Antibody Fv design against a CdiI immunity protein

The starting design is an antibody Fv that sits on its target mainly through its three heavy-chain CDR loops, with a small contribution from CDR-L3. The target is a CdiI immunity protein domain-containing protein from Gammaproteobacteria, or possibly one domain of it. All structures and binding effects described here are predicted, not measured.

Target sequence: MIIATETYPALSYYLRCYLNQDFEEIFGSVDKALDAYRKTETINEQNEMIKEIRSLLESSYSEKELQKIILDDIDCNYFYPNEWSSCRNWLLNMLLKLKNS

Starting design: VH: QITLKESGPTLVKPTQTLTLTCTVSGFALRWYTVNWIRQPPGKALEWLGVILGPGIQFYNAAFMSRLTITKDNSKNQVVLTMNNMDPVDTATYYCARNDRGGKSRALQYWGQGTLVTVSS VL: DIQMTQSPSSLSASVGDRVTITCKASQDIKKKRAWYQQKPGKAPKLLIYDASTRATGVPDRFSGSGYGTDFTFTISSLQPEDIATYFCQQAYSLLLTFGQGTKLEIK

A model of the two together, with the target as the first chain:
Amino acid sequence: MIIATETYPALSYYLRCYLNQDFEEIFGSVDKALDAYRKTETINEQNEMIKEIRSLLESSYSEKELQKIILDDIDCNYFYPNEWSSCRNWLLNMLLKLKNS
Amino acid sequence: QITLKESGPTLVKPTQTLTLTCTVSGFALRWYTVNWIRQPPGKALEWLGVILGPGIQFYNAAFMSRLTITKDNSKNQVVLTMNNMDPVDTATYYCARNDRGGKSRALQYWGQGTLVTVSS
Amino acid sequence: DIQMTQSPSSLSASVGDRVTITCKASQDIKKKRAWYQQKPGKAPKLLIYDASTRATGVPDRFSGSGYGTDFTFTISSLQPEDIATYFCQQAYSLLLTFGQGTKLEIK
């Protein structure tokens, strides 16, 4: 059994605390939530999130397993399947945005 | 064991600034949302505002011109500052925490409350 | 703001009675509400959240139901220690709002 908040602590923090139940009311959009994260959190924290996203992208998890990790175990309130064909495509988009200054 | 405790009790004079400190234990403030709620004697609960894990605040519009909520994660403290106090602000003030991860805004954990009296 | 209108404002009942308190939200809040018990001089205690889920350690006699705008809170068999004021709360919006309370007394 994986404990996602211990294995992916920086990603879990972003997904729980920024993509919370109220994220659209607070930030306006998923993209603006990530913008707020980048403005608020240190470069070291952001680099840890980048590392964890790469780890997930390099994993052998199926889409079903990734969906469970993100939506259930971590408790992200953004239902990415409505806008993204897969968790990996969404994660890759986040990674690209985090690496662009 | 998860606990929250408000400083006080406090007596302030009209027009003075109230400062209350909520000291927490058993959880990391970085991860959780903390609310401030007050209850005037014999009256209903009034939500004042909230500070999120990342340090973002939202306030009840009725109070936002004179209310500030801040925190220090390393000291396990959330601080309420309310300017220009008036006798109608006399109430018991509570800090309270939501359940895990923002899934519910139900307030599972409450401080015992602190009486704030505003009088000359 | 989401207004929560609670009824009745006060209630007298006998030990063993079924007690029902209602709360109406000014807009659809789905299952996102809670019920609290507050005894004199104490902080509120969460009893029910997300419509019908009992908080840990809450006796089975306390229950909640409803969806959308109309909600009920029930004590199936009133006990002497249930003397308190009861509040509903909407948990749908970040701006939390509470009902006015129902003061429950034993006859």

Residues are numbered sequentially along each chain, and those of the antibody are marked heavy or light. In CDR-H1, heavy R30 lies against target Y13, makes a backbone hydrogen bond to it and forms a salt bridge with target E45, while heavy W31 covers target S12, Y13 and R16. CDR-H2 supplies a hydrophobic surface: heavy L52 and F58 meet target I26, heavy P54 rests on target C17 and Y18, and heavy I56 touches target F27. CDR-H3 is basic, pairing heavy K103 with target D75 and heavy R105 with target D22, and placing heavy R100 near the like charge of target R16. Light L94 leans on target D22 and I26.

Step 1. Heavy S104→G, in CDR-H3, leaves predicted binding about the same as in the starting design. Serine and glycine both only graze target Q21, so the hydroxyl seems to contribute little. The mutation is not kept.

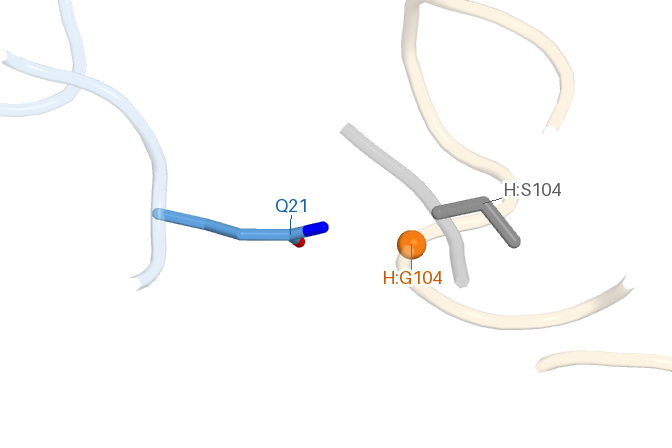
Heavy S104→G beside target Q21, with the old side chain in gray, the new one in orange and target residues in blue, as in all close-ups. These views use one predicted model apiece and draw its polar contacts as dashes; the discussion ignores those that don't recur across predictions.

Step 2. Heavy G102→R and R105→Q, both in CDR-H3, together score level with the starting design. Heavy R102 gains a salt bridge to target D75, where the glycine only brushed target Q21. Heavy Q105 gives up the arginine's packing against target Q21 and trades its salt bridge with target D22 for a hydrogen bond. The backbone bond from heavy R30 to target Y13 is also lost. Gains and losses may cancel, and neither mutation is retained.

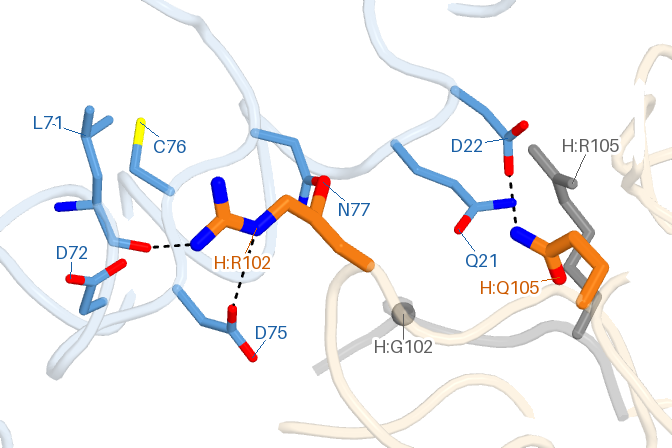
Heavy G102→R and R105→Q among target residues including Q21, D22 and D75.

Step 3. With heavy R30→H in CDR-H1, predicted binding is weaker. Histidine still lies against target Y13, but the backbone hydrogen bond and the salt bridge to target E45 are gone. A shorter, mostly neutral side chain probably cannot stand in for the long, charged arginine, which stays.

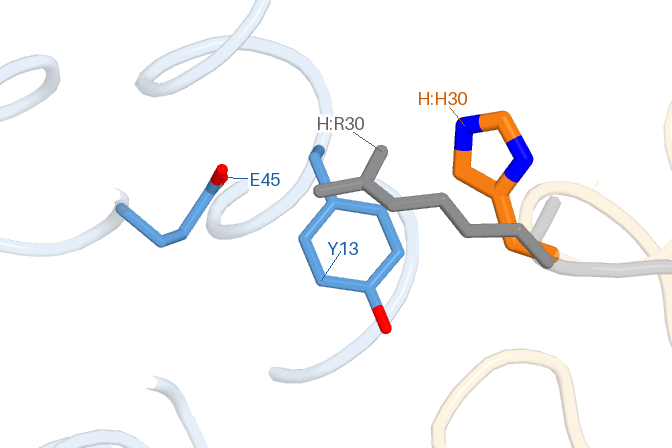
Heavy R30→H with target Y13 and E45.

Step 4. Heavy P54→Y, in CDR-H2, comes out far behind in the prediction. Proline fits against target C17 and Y18, whereas the tyrosine variant cannot be placed reliably, so its contacts are unknown. The large ring may be too bulky for this spot, or the loop may change shape without proline.

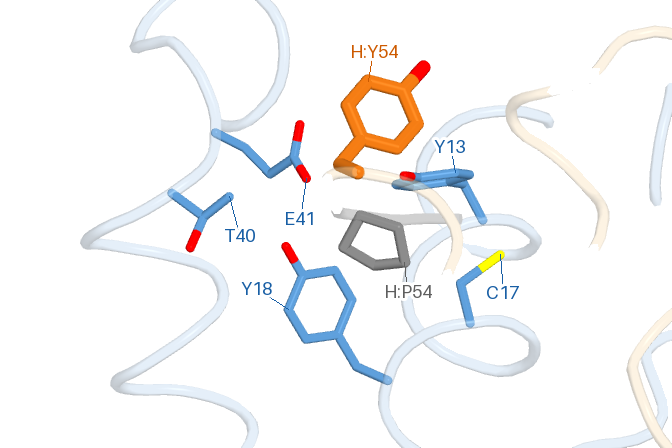
Heavy P54→Y, overlaid on the earlier design's pose, near target Y13, C17 and Y18.

Step 5. Heavy R30→Q makes the design far less likely to bind, by the model. Arginine engages both target Y13 and E45, and with glutamine no dependable arrangement of the complex emerges. Taken with the histidine result, this suggests that polarity alone does not replace arginine's reach and charge.

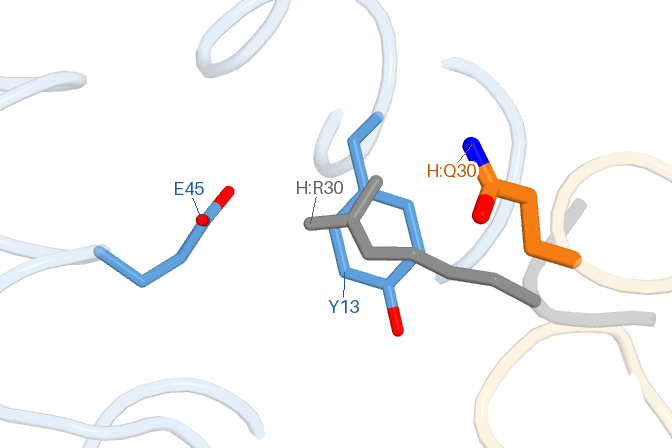
Heavy R30→Q with target Y13 and E45.

Step 6. Heavy F58→L in CDR-H2, combined with light A91→T in CDR-L3, scores far below the starting design. Originally the phenylalanine presses on target I26 and the alanine just reaches target Q21. The variant's position is too uncertain to read contacts from. Either a smaller hydrophobic surface at heavy 58 or crowding by the branched threonine could be responsible, and the two cannot be separated.

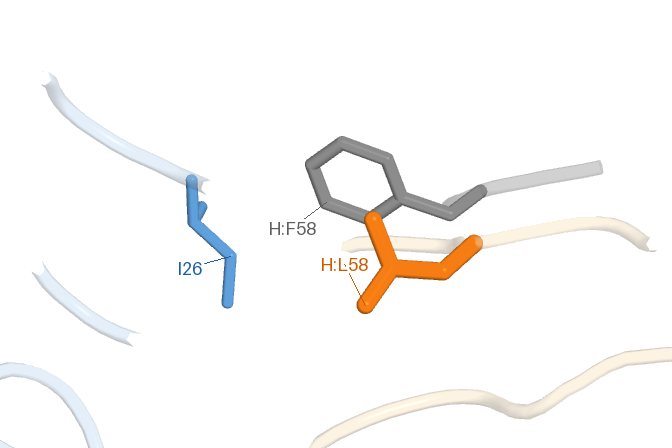
Heavy F58→L beside target I26.

Step 7. Predicted binding is much weaker with heavy W31→L in CDR-H1 and heavy S104→Y in CDR-H3. Tryptophan spans target S12, Y13 and R16, but leucine reaches only Y13, and the new tyrosine finds no lasting partner where serine grazed target Q21. Heavy K103 and R105 gain hydrogen bonds to target Q21, while heavy R30 loses its bond to target Y13 and light L94 leaves target I26. Losing the broad indole ring is a plausible cause, though neither mutation is tested alone.

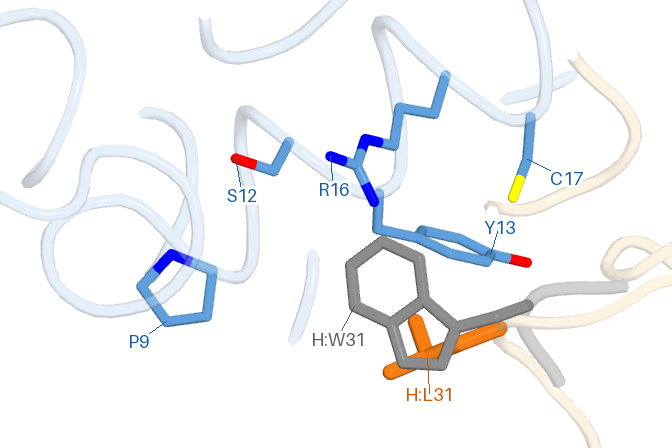
Heavy W31→L with target P9, S12, Y13, R16 and C17.

Step 8. Heavy K103→Y, in CDR-H3, comes out about even in the prediction. The lysine's packing and salt bridge with target D75 give way to a ring that lies along target N20, Q21 and D22 and hydrogen-bonds to D22. Heavy R30 loses its backbone bond to target Y13. This looks like an exchange of similarly useful contacts, and lysine stays.

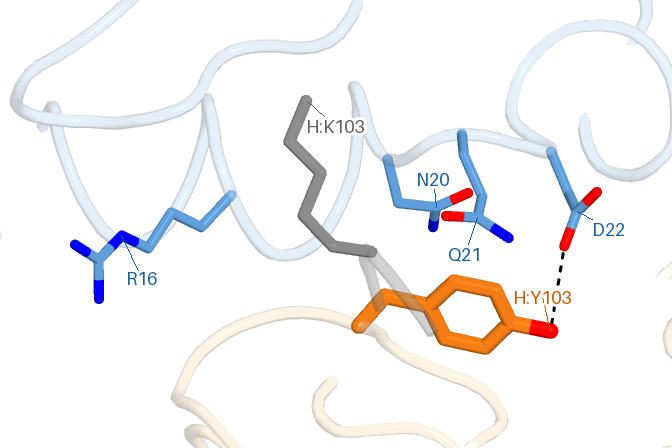
Heavy K103→Y, with the old binder overlaid on the new pose, near target R16, N20, Q21 and D22.

Step 9. Heavy P54→G in CDR-H2 and heavy G101→L in CDR-H3 together fall far behind in the prediction. The proline sat on target C17 and Y18, and heavy G101 skimmed target N77; the variant has no trustworthy binding geometry. Glycine at heavy 54 removes a nonpolar surface and may loosen the loop, but the added leucine could also be at fault.

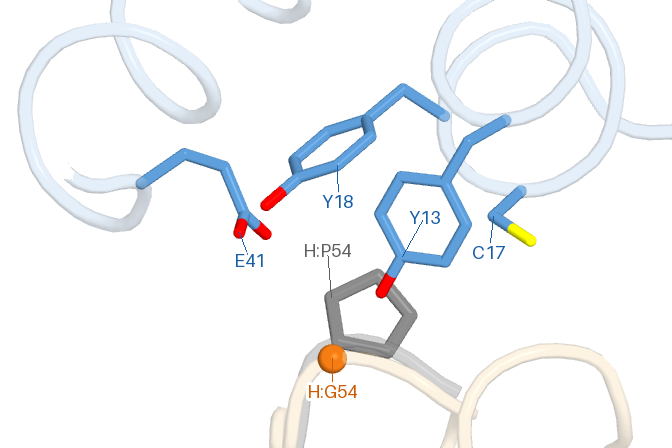
Heavy P54→G, overlaid on the earlier design's pose, near target Y13, C17, Y18 and E41.

Step 10. Heavy G53→N, in CDR-H2, scores below the starting design. Glycine has only marginal contact with target Y13. Asparagine settles against target C17, while neighbouring heavy P54 loses that same contact and heavy R30 loses its backbone bond to target Y13. A side chain here appears to displace existing packing, so glycine remains.

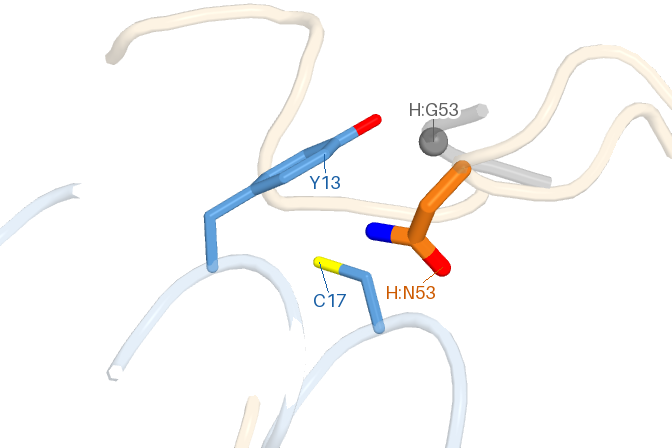
Heavy G53→N with target Y13 and C17.

Step 11. Heavy G102→W leaves the design about as likely to bind, by the model. Glycine hardly reaches target Q21, and tryptophan makes no consistent contact despite its size, perhaps because it faces solvent. The backbone bond from heavy R30 to target Y13 again disappears without evident cost, suggesting that it matters little by itself. The mutation is dropped.

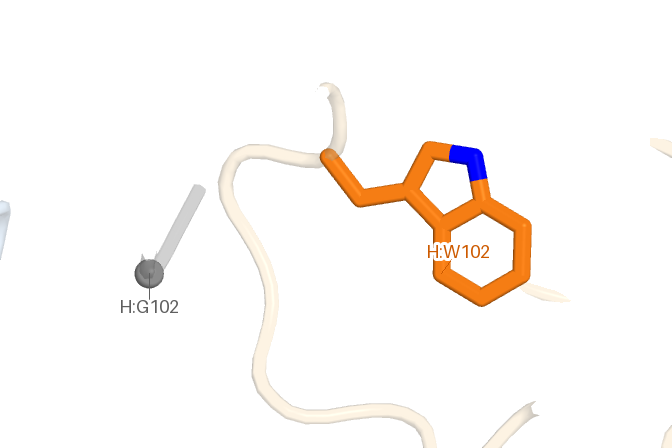
Heavy G102→W, with the old binder overlaid on the new pose and no target residue close enough to draw.

Step 12. Predicted binding is essentially unchanged by heavy R100→K in CDR-H3. Arginine sits near positively charged target R16, whereas lysine has no regular contact with the target, and heavy R30 loses its backbone bond to target Y13. Any relief of repulsion seems too small to register. The starting design remains the best design so far.

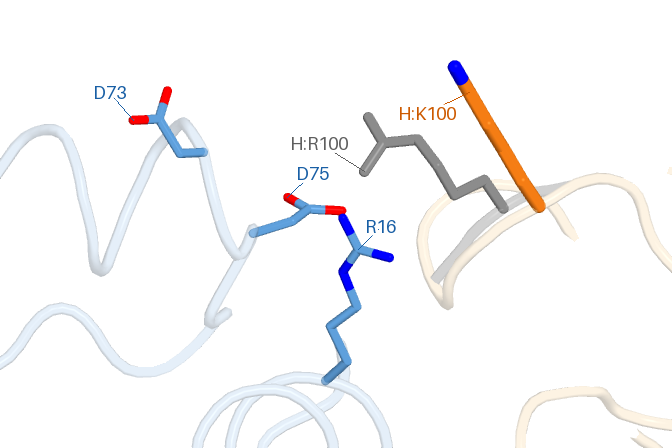
Heavy R100→K with target R16, D73 and D75.

Step 13. Heavy P54→T scores far below the starting design. Proline's fit against target C17 and Y18 is replaced by a complex too poorly defined to interpret. Threonine is close to proline in size, so bulk is an unlikely cause. Its hydroxyl may suit this largely nonpolar patch badly, or the loop in this design may depend on proline's rigidity.

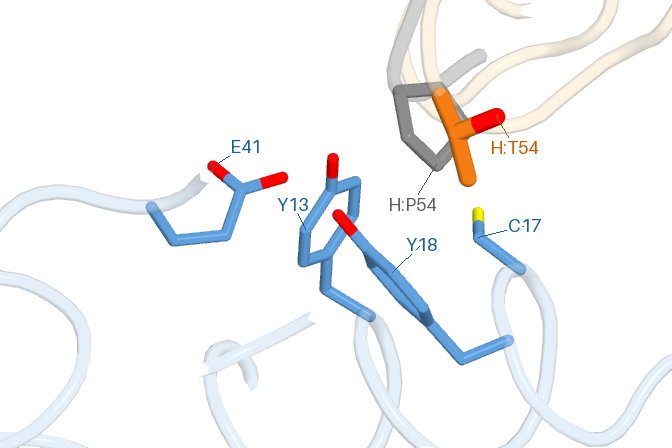
Heavy P54→T with target Y13, C17, Y18 and E41.

Step 14. Heavy L52→Y, in CDR-H2, comes out far ahead in the prediction and gives the new best design so far. Leucine touches only target I26. Tyrosine keeps that contact, extends over target N20 and D22, and hydrogen-bonds to D22. Heavy I56 now also meets target I26 and heavy F58 reaches target E25, although light L94 leaves target I26. Tyrosine probably suits this border between nonpolar and acidic surface because it offers a ring to one and a hydroxyl to the other.

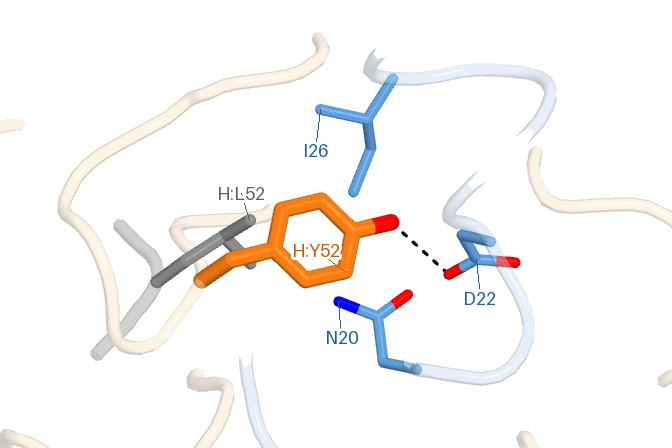
Heavy L52→Y with target N20, D22 and I26.

Step 15. Adding heavy P54→I and G102→S to the heavy Y52 design makes predicted binding stronger, and both are carried forward. Isoleucine keeps proline's contacts with target C17 and Y18 and adds target Y13 and F27. Serine has no stable contact, giving up the backbone hydrogen bond to target Q21 that heavy G102 makes in the preceding design. Heavy R100 comes to rest against target R16, and heavy R30 loses its salt bridge to target E45. Better filling of the aromatic patch by isoleucine is the likeliest explanation, but that mutation is not tested alone or without heavy Y52.

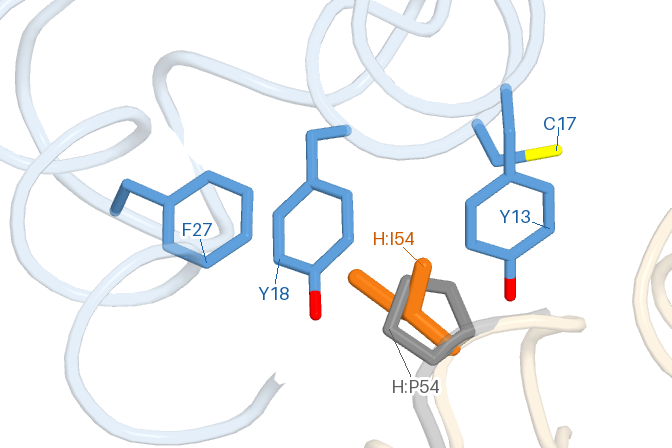
Heavy P54→I with target Y13, C17, Y18 and F27.

Step 16. Heavy S104→G, now made in the step 15 design, scores about the same as that design. Glycine forms a backbone hydrogen bond to target Q21, which serine only skirts. The added bond brings no clear predicted benefit, perhaps because the loop also becomes more flexible, and serine stays.

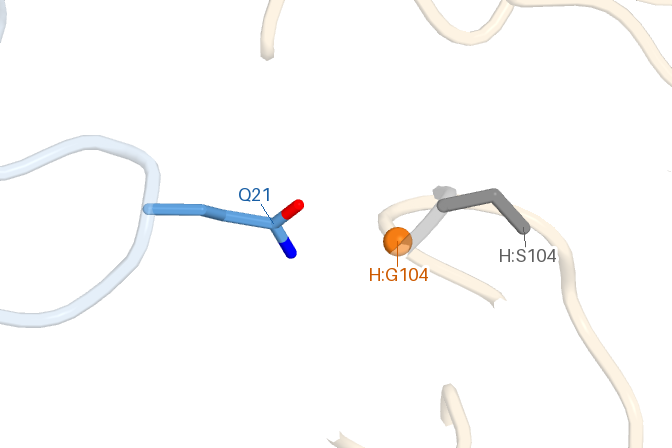
Heavy S104→G next to target Q21.

Step 17. Heavy S102→T in CDR-H3 and light S93→K in CDR-L3 come out level with the best design so far in the prediction. Neither position engages the target consistently before or after, which may explain the tolerance. Light L94 loses a contact with target E25 at no apparent cost. Neither mutation is kept.

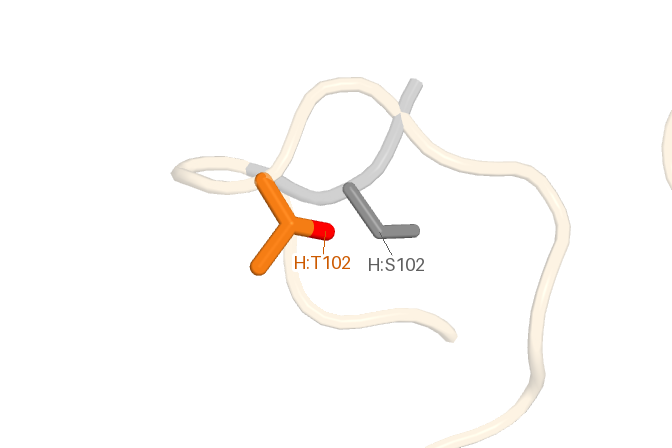
Heavy S102→T, with no target residue near enough to be shown.

Step 18. With heavy D99→A and R100→P in CDR-H3, predicted binding holds about steady, and the pair is not adopted. Heavy 99 has no persistent target contact as either residue. Proline removes both the arginine's packing against target R16 and the closeness of their positive charges, effects that may offset each other.

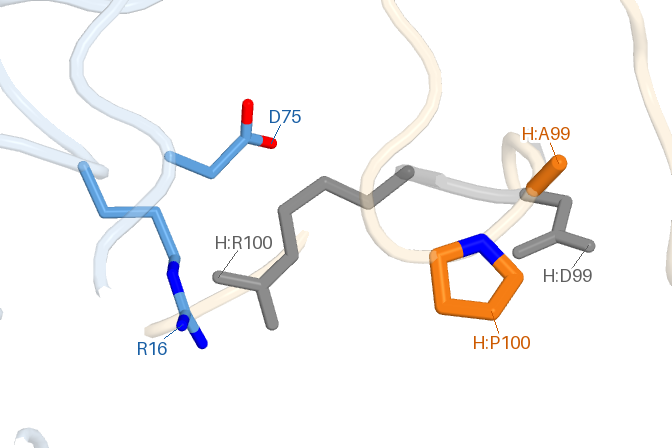
Heavy D99→A and R100→P with target R16 and D75.

The best design overall is that of step 15, carrying heavy L52→Y, P54→I and G102→S. Its predicted binding is far stronger than that of the starting design, and its interface is modelled with confidence.

Final design: VH: QITLKESGPTLVKPTQTLTLTCTVSGFALRWYTVNWIRQPPGKALEWLGVIYGIGIQFYNAAFMSRLTITKDNSKNQVVLTMNNMDPVDTATYYCARNDRGSKSRALQYWGQGTLVTVSS VL: DIQMTQSPSSLSASVGDRVTITCKASQDIKKKRAWYQQKPGKAPKLLIYDASTRATGVPDRFSGSGYGTDFTFTISSLQPEDIATYFCQQAYSLLLTFGQGTKLEIK

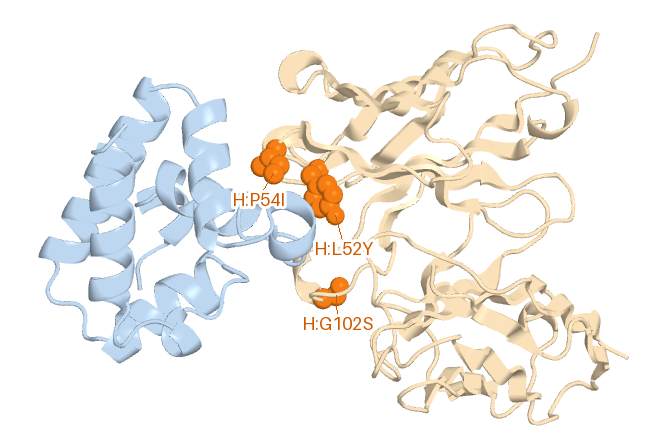
The whole final complex, with the target in pale blue, the binder in pale orange and the side chains of heavy Y52, I54 and S102 as orange spheres.

Against this target, the predictions favor an interface carried by CDR-H2 and CDR-H1. The clearest preference is for tyrosine at heavy 52, where it covers target I26 and bonds to target D22. Heavy 54 appears to want a medium-sized nonpolar side chain, with isoleucine reaching target Y13, C17, Y18 and F27, and hydrophobic heavy I56 and F58 complete the cover of target I26 and F27. In CDR-H1, the predictions favor arginine at heavy 30, although its salt bridge is absent from the final design and cannot be the whole reason. They also support keeping the aromatics at heavy 31 and 58, on the evidence of paired mutations only.

The changes to avoid, by the model, are histidine or glutamine at heavy 30, asparagine in place of heavy G53, and tyrosine, threonine or probably glycine at heavy 54. CDR-H3 is more forgiving. The final design keeps basic heavy K103 and R105 opposite target D75 and D22, but most substitutions tried in this loop leave predicted binding about the same, even when they add a hydrogen bond or salt bridge.